# Shaping a nanobody against a helix-turn-helix protein

Our target is a helix-turn-helix domain protein from the Cyanophyceae, the cyanobacteria. The site we are looking at combines helical surface with a short strand and neighbouring loops.

Here is the target: MTFGVIFVKDLYKSVVNKYMGLVRLRIREYAKERGWTIKEVSERSGVVYSTLRTYARSPGLATVDVTALQKLARTFDVMMEDLIEVVEE

And here is our starting binder, a nanobody: QVKLEESGGGLVQAGRSLRLSCAASEHLSRFSYIGWFRQAPGKERESVAVIFYRFDVPSYADSVKGRFTISRDNAKKTLYLQMNSLKPEDTAVYYCAAKYRGRRTFDSWGQGTQVTVSS

Predicted complex (target, then binder):
Amino acid sequence: MTFGVIFVKDLYKSVVNKYMGLVRLRIREYAKERGWTIKEVSERSGVVYSTLRTYARSPGLATVDVTALQKLARTFDVMMEDLIEVVEE
Amino acid sequence: QVKLEESGGGLVQAGRSLRLSCAASEHLSRFSYIGWFRQAPGKERESVAVIFYRFDVPSYADSVKGRFTISRDNAKKTLYLQMNSLKPEDTAVYYCAAKYRGRRTFDSWGQGTQVTVSS
């Protein structure tokens, strides 16, 4: 049994709404662990470079593309929940 | 491996309420997601309500929004589904299911509890 894509989208939106301004993505951390540049992450994941730069630099996201998150999680070989960080305070 | 045990199902008249419980053999913090699924006869199993445990964020199927509420009691290792304003369309076997942190799928399932809503 697989978890539906629709629920993943709803859950992510709810996290961003609940923690608005405190949600960031661990893109730089996972890239550093693998010795990849942000450009290389873009090439490997298929996420457009400008989008990836925005995601990697943002201290607090208002929105994010769930498809992009899925591509990044697959590329880094991590779970989608591992990619998301809620920054305290 | 967690054991999940559902209870609280039964036969109720439309418009009435039921509360389902799911007792887990481990602390709920072991899961990234835990929630309720249902399967009606002749239909595919569908998600009803799921909690993204780490962020304490629920999500609901459109068909149950405003009527069902998922909640938890961490001390009791118990997940709940409060089902209000029940409709005949809610008739199904309801399953508690969990996804361990680090796993890709919901791989822990209860045996299910029958909910039947009569008109």
């Amino acid at each position: 049994m697989t978890f539906g894509v629709i629920f993943v989208k709803d859950l992510y939106k709810s996290v961003v709404n609940k923690y608005m301004g405190l949600v960031r993505l661990r893109i730089r951390e996972y890239a550093k662990e693998r010795g990849w540049t942000i450009k290389e992450v873009s090439e490997r994941s298929g996420v457009v470079y400008s989008t990836l730069r925005t995601y990697a630099r943002s201290p607090g996201l208002a929105t994010v593309d769930v498809t992009a998150l899925q591509k990044l999680a697959r590329t880094f070989d991590v779970m989608m929940e591992d990619l998301i960080e809620v920054v305290e305070e | 491996q967690v054991k999940l045990e559902e209870s609280g199902g039964g036969l109720v008249q439309a418009g009435r309420s039921l509360r389902l419980s799911c007792a887990a053999s481990e602390h709920l913090s072991r899961f990234s997601y835990i929630g309720w699924f249902r399967q009606a006869p002749g239909k595919e199993r569908e998600s009803v309500a799921v909690i993204f445990y780490r962020f304490d964020v629920p999500s609901y199927a459109d068909s149950v929004k405003g009527r069902f509420t998922i909640s938890r009691d961490n001390a009791k290792k118990t997940l709940y589904l409060q089902m209000n304003s029940l409709k005949p369309e809610d008739t199904a076997v309801y399953y508690c299911a969990a996804k361990y942190r680090g796993r890709r799928t919901f791989d822990s399932w209860g045996q299910g509890t029958q909910v039947t809503v009569s008109s």

Every structure and every change in binding you will see is computed, not measured. Residues are numbered sequentially along each chain, without an antibody scheme. Mutations are always in the binder, and each mutant builds on the running best. We begin with a design that the model cannot place reliably on the target.

## Val57Thr

Introduced into the binder, Val57Thr compromises predicted affinity. It puts a hydroxyl in place of a methyl group in CDR2, the second binding loop. Neither version docks convincingly, so contacts cannot tell us why.

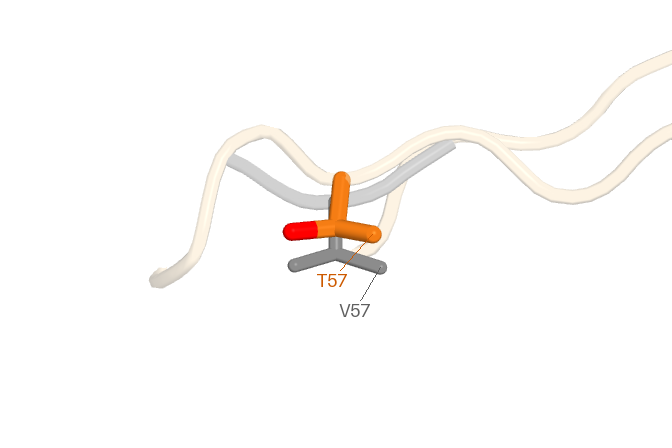
Val57Thr, with the old binder overlaid on the new pose and no target residue near enough to draw; close-ups show old side chains gray, new ones orange and target residues blue. The close-ups each come from a single predicted structure, whose polar contacts are dashed; a bond that most other predictions lack is treated as absent in the text.

## Phe55Gln

Against the target, the Phe55Gln form is predicted to perform worse than the running best. An aromatic ring in CDR2 becomes a polar amide, and the placement stays uncertain.

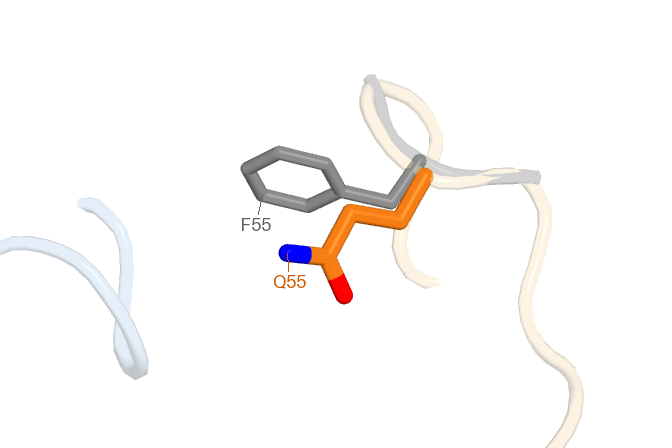
Phe55Gln, with the old binder overlaid on the new pose and no target residue within range.

## Tyr33Thr and Pro58Asn

For this binder, Tyr33Thr with Pro58Asn is computed to be roughly binding-neutral. We do now get a pose, in which Thr33 of CDR1 grazes target Glu81 and Asn58 of CDR2 grazes target Ser14. Those light touches bring no clear gain, so we keep the starting design.

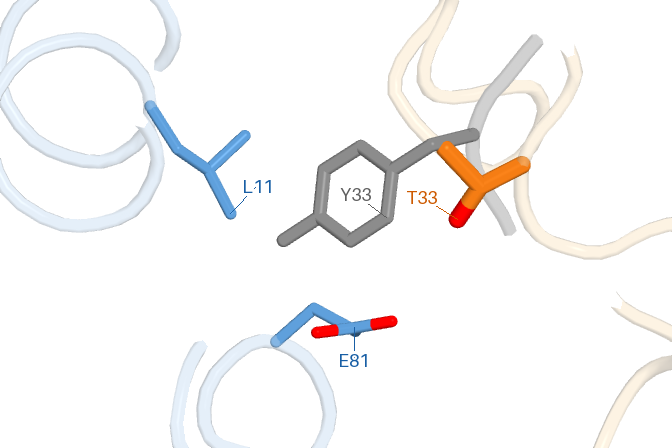
Tyr33Thr, shown with target Leu11 and Glu81.

## Phe55Ile and Ser59Gly

In the model, the Phe55Ile and Ser59Gly variant seems to bind less strongly than the running best. Both CDR2 side chains shrink, but with no dependable pose we cannot say what is lost.

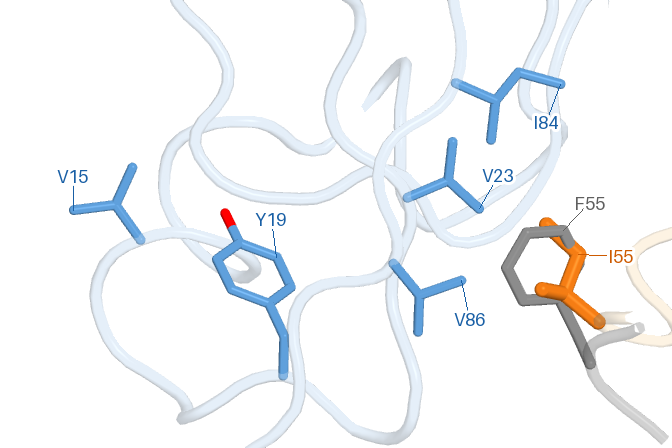
Phe55Ile, shown with target Val15, Tyr19, Val23, Ile84 and Val86.

## Asp56His and Arg103Phe

Together, Asp56His and Arg103Phe lower predicted affinity. Rings replace a negative charge in CDR2 and a positive one in CDR3. The docking remains unresolved, and so does the reason.

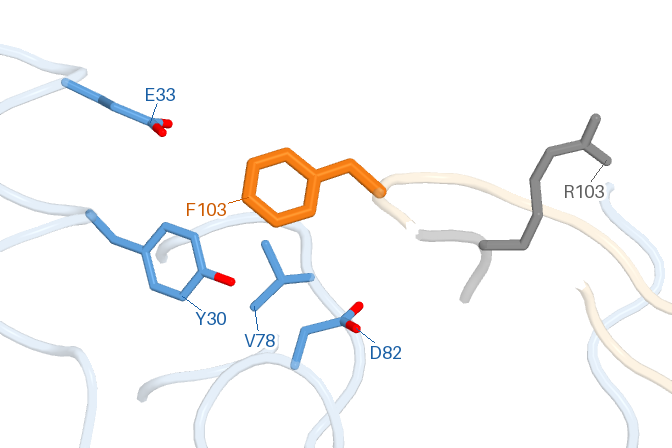
Arg103Phe, with the old binder overlaid on the new pose, near target Tyr30, Glu33, Val78 and Asp82.

## Ser32Tyr and Thr105Ser

The form carrying Ser32Tyr and Thr105Ser is expected to do worse than the running best. It adds bulk to CDR1 and trims CDR3, again without a trustworthy interface to interpret.

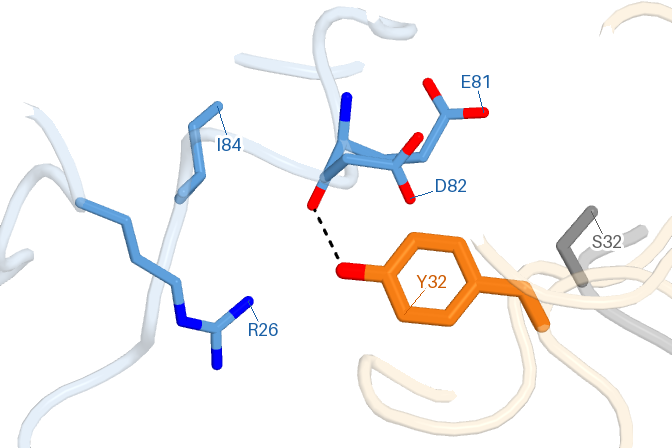
Ser32Tyr, shown with target Arg26, Glu81, Asp82 and Ile84.

## Pro58Thr and Arg104Asp

Pro58Thr with Arg104Asp helps predicted binding. The nanobody now settles into a pose, with Thr58 brushing target Leu11 and Ser14, and Asp104 of CDR3 brushing target Met79. Such faint contacts explain little. Losing proline may free the CDR2 backbone, or the charge reversal may matter, but we cannot separate the two. We carry both forward.

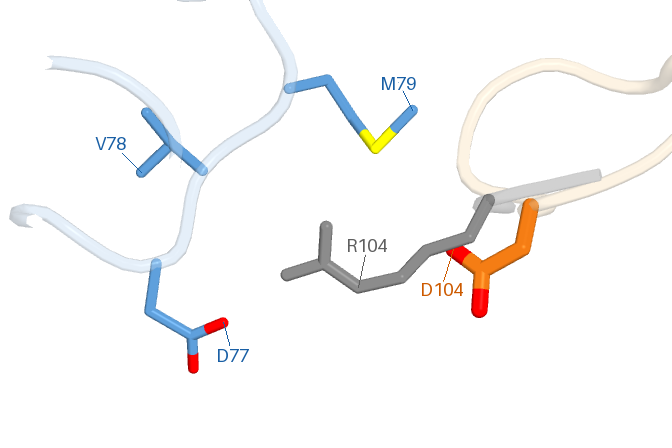
Arg104Asp, shown with target Asp77, Val78 and Met79.

## Phe52Leu

The Phe52Leu variant is predicted to bind far more strongly than the running best. In CDR2, Phe52 lies against target Leu11, Tyr12, Val15 and Glu81. Leucine keeps only Leu11 and Tyr12, while binder Phe55 gains contact with target Glu81.

Notice that the better residue touches less. A smaller hydrophobic side chain plausibly lets the rest of the loop seat more snugly. This mutant becomes the running best.

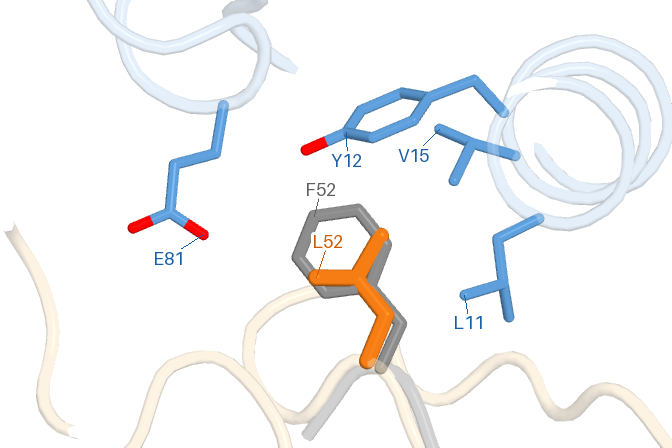
Phe52Leu, shown with target Leu11, Tyr12, Val15 and Glu81.

## Tyr33Trp

Introduced on its own, Tyr33Trp severely compromises predicted affinity. Tyr33 rests on target Leu11, and tryptophan extends that to Phe3 and Val8. The added contacts do not explain the drop, though the larger ring may be hard to accommodate. We keep tyrosine.

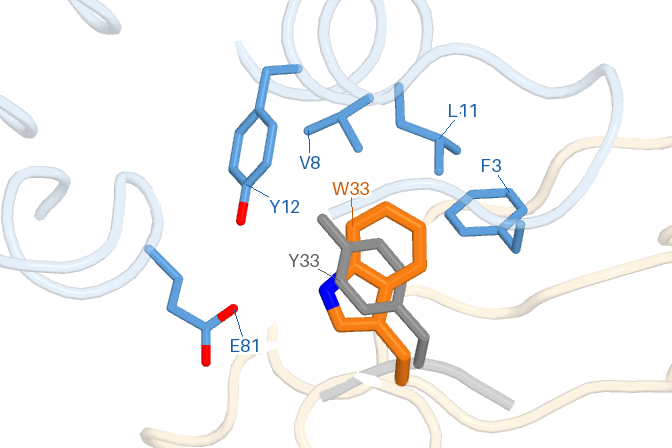
Tyr33Trp, shown with target Phe3, Val8, Leu11, Tyr12 and Glu81.

## Tyr53Val and Lys99Gln

Against the target, the Tyr53Val and Lys99Gln form is modelled as performing better than the running best. Position 53 in CDR2 makes no lasting contact in either version, and position 99 in CDR3 only skims target Met79 in both.

The gains appear elsewhere: binder Ser32 hydrogen-bonds to target Glu81, and framework Trp109 meets target Met1. The effect therefore looks indirect, and neither mutation can take sole credit. Both join the running best.

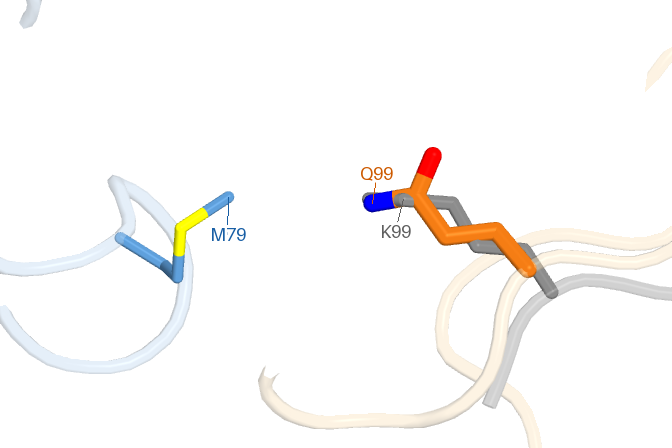
Lys99Gln, shown with target Met79.

## Val57Asp and Arg101Tyr

Val57Asp with Arg101Tyr greatly hinders predicted binding. In the running best, Val57 nestles against target Leu11, Ser14, Val15 and Lys18, while Arg101 of CDR3 forms a salt bridge with target Glu81. The mutant has no reliable placement. Putting a charge on a partly hydrophobic patch could be costly, and so could removing the salt bridge.

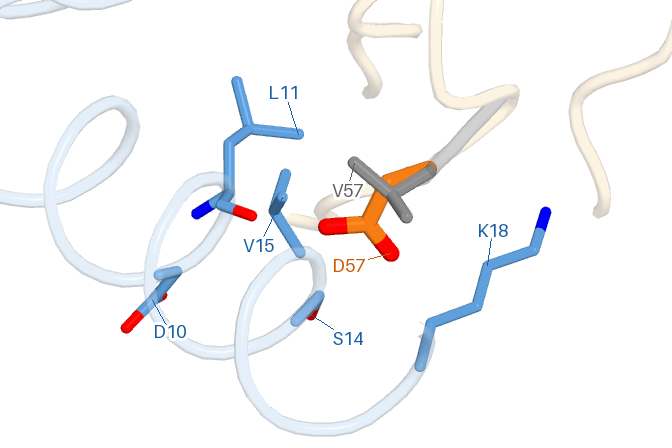
Val57Asp, with the variant overlaid on the earlier pose, near target Asp10, Leu11, Ser14, Val15 and Lys18.

## Phe55Leu

It seems from the prediction that the Phe55Leu variant binds less strongly than the running best. Phe55 spans target Val15, Tyr19, Glu81, Ile84 and Val86, with backbone hydrogen bonds to Lys18 and Tyr19. Leucine loses the packing against Tyr19 and Val86, and the bond to Lys18.

A new salt bridge from binder Arg101 to target Asp82 does not make up for this. The patch appears to need a broad ring, which is consistent with the other substitutions here.

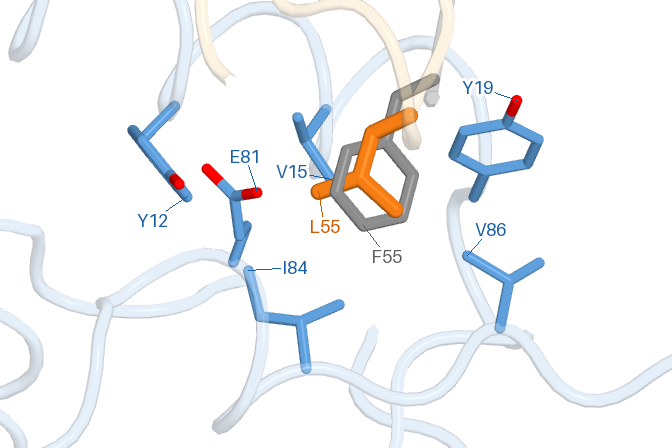
Phe55Leu, shown with target Tyr12, Val15, Tyr19, Glu81, Ile84 and Val86.

## Phe55Val and Ser59Tyr

Introducing Phe55Val and Ser59Tyr sharply reduces computed affinity. Before the change, Phe55 covers its broad patch, and Ser59 fits against target Phe7 and Leu11 while hydrogen-bonding to Asp10. Afterwards, the model cannot settle on a pose. Valine may be too small, tyrosine too large, or both.

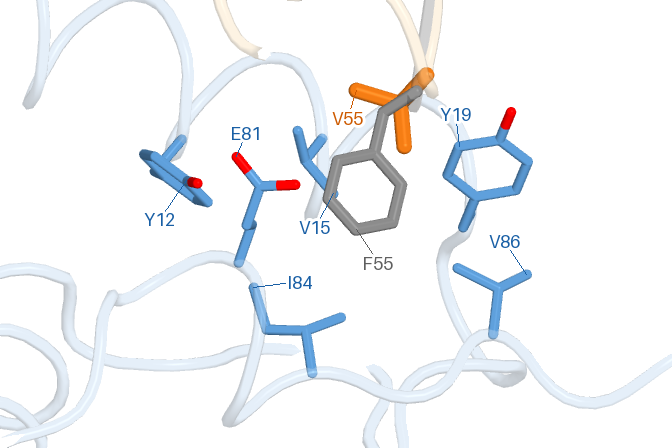
Phe55Val, with the variant overlaid on the earlier pose, near target Tyr12, Val15, Tyr19, Glu81, Ile84 and Val86.

## Tyr33Ile and Phe106Gly

The Tyr33Ile and Phe106Gly form is predicted to perform worse than the running best. Tyr33 now touches target Phe3 and Leu11, whereas isoleucine reaches only Phe3. In CDR3, glycine gives up the contact that Phe106 makes with target Phe3.

The neighbours adjust: binder Val50 picks up target Leu11 as Val57 loses it, and Gln99 meets target Phe3. That apparently cannot replace the two missing rings.

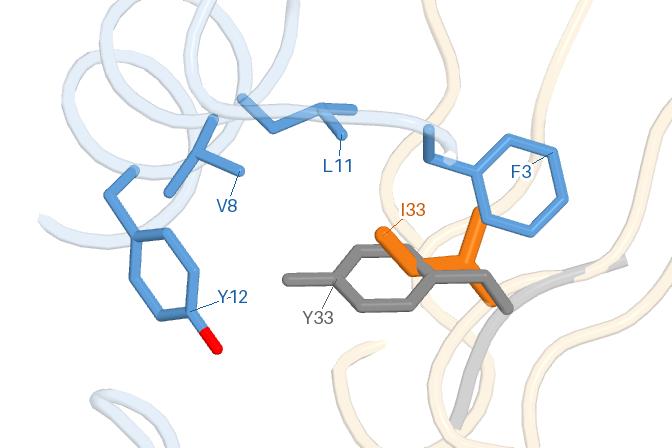
Tyr33Ile, shown with target Phe3, Val8, Leu11 and Tyr12.

## Tyr33Leu and Ser59Met

For this binder, Tyr33Leu with Ser59Met is a large setback to predicted binding, and the pose becomes uncertain. Leucine lacks the ring that Tyr33 lays against target Phe3 and Leu11. Methionine is longer than serine and has no hydroxyl to offer target Asp10. Either change could be responsible.

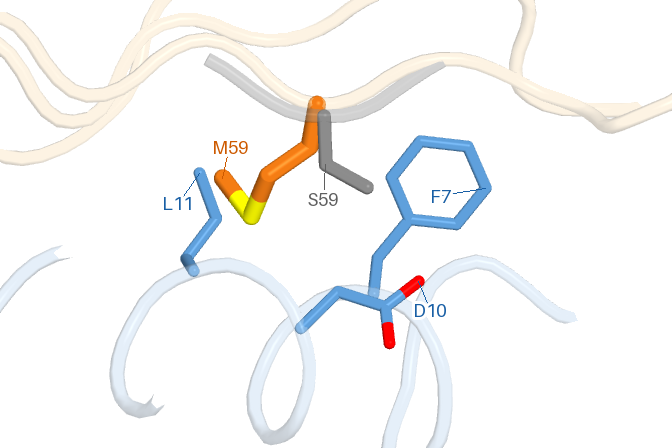
Ser59Met, with the variant overlaid on the earlier pose, near target Phe7, Asp10 and Leu11.

## Ser32His and Val57Trp

The Ser32His and Val57Trp variant is expected to bind far less strongly than the running best. His32 keeps the hydrogen bond to target Glu81 and adds packing against it and Met79. Trp57, however, retains only Val15 of valine's target partners, reaching Tyr12 and Ile84 instead.

The pose shifts. Binder Leu52 gains target Glu81, and binder Ser47 loses target Phe7. Binder Arg54 trades its hydrogen bonds with the backbone of target Glu81 and Ile84 for a salt bridge with Asp82. The extra bulk probably pushes the nanobody out of register.

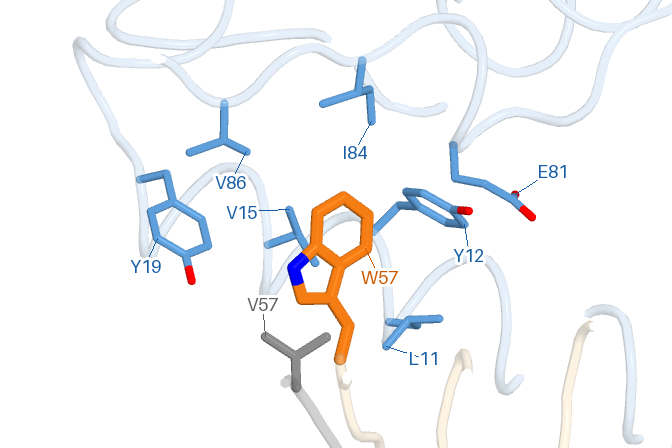
Val57Trp, shown with target Leu11, Tyr12, Val15, Tyr19, Glu81, Ile84 and Val86.

## What this target wants

The best design overall carries Phe52Leu, Tyr53Val, Pro58Thr, Lys99Gln and Arg104Asp. It has a confidently modelled interface and is predicted to bind far better than our starting point.

Here is its sequence: QVKLEESGGGLVQAGRSLRLSCAASEHLSRFSYIGWFRQAPGKERESVAVILVRFDVTSYADSVKGRFTISRDNAKKTLYLQMNSLKPEDTAVYYCAAQYRGRDTFDSWGQGTQVTVSS

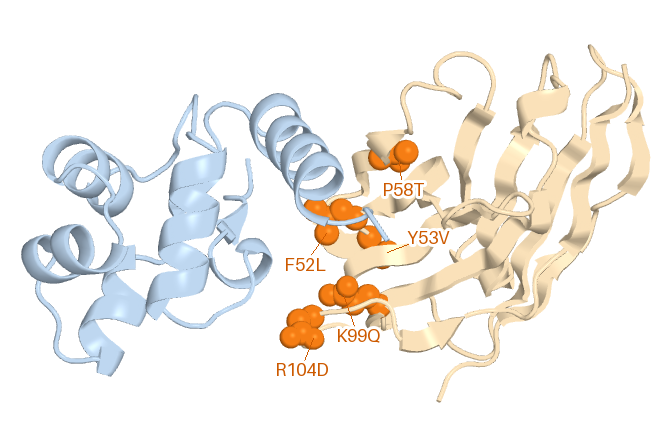
The final complex, with the target pale blue, the binder pale orange and side chains that differ from the start as orange spheres.

The predictions favor an interface led by CDR2. They want leucine at binder position 52, against target Leu11 and Tyr12, and phenylalanine at 55, bridging helix and strand. They also favor a compact, nonpolar valine at 57 and a small serine at 59 that bonds to target Asp10.

Next door, binder Tyr33 and Phe106 cover target Phe3, helped by Val50 and framework Phe37 and Ser47. Binder Phe37, Arg45 and Trp109 gather around target Met1.

Polar partners complete the modelled fit. Binder Ser32 and Arg101 engage target Glu81, and binder Asp56 pairs with target Lys18. Binder Arg54 bonds to the target backbone, despite lying near the like charge of target Arg26.

The predictions discourage shrinking binder Phe55 or enlarging Tyr33. With less certainty, because those mutations came in pairs, they also discourage bulk at 57 or 59, charge at 57, and stripping the rings from 33 and 106. Above all, they favor side chains that fit their space, even when a larger one would touch more of the target.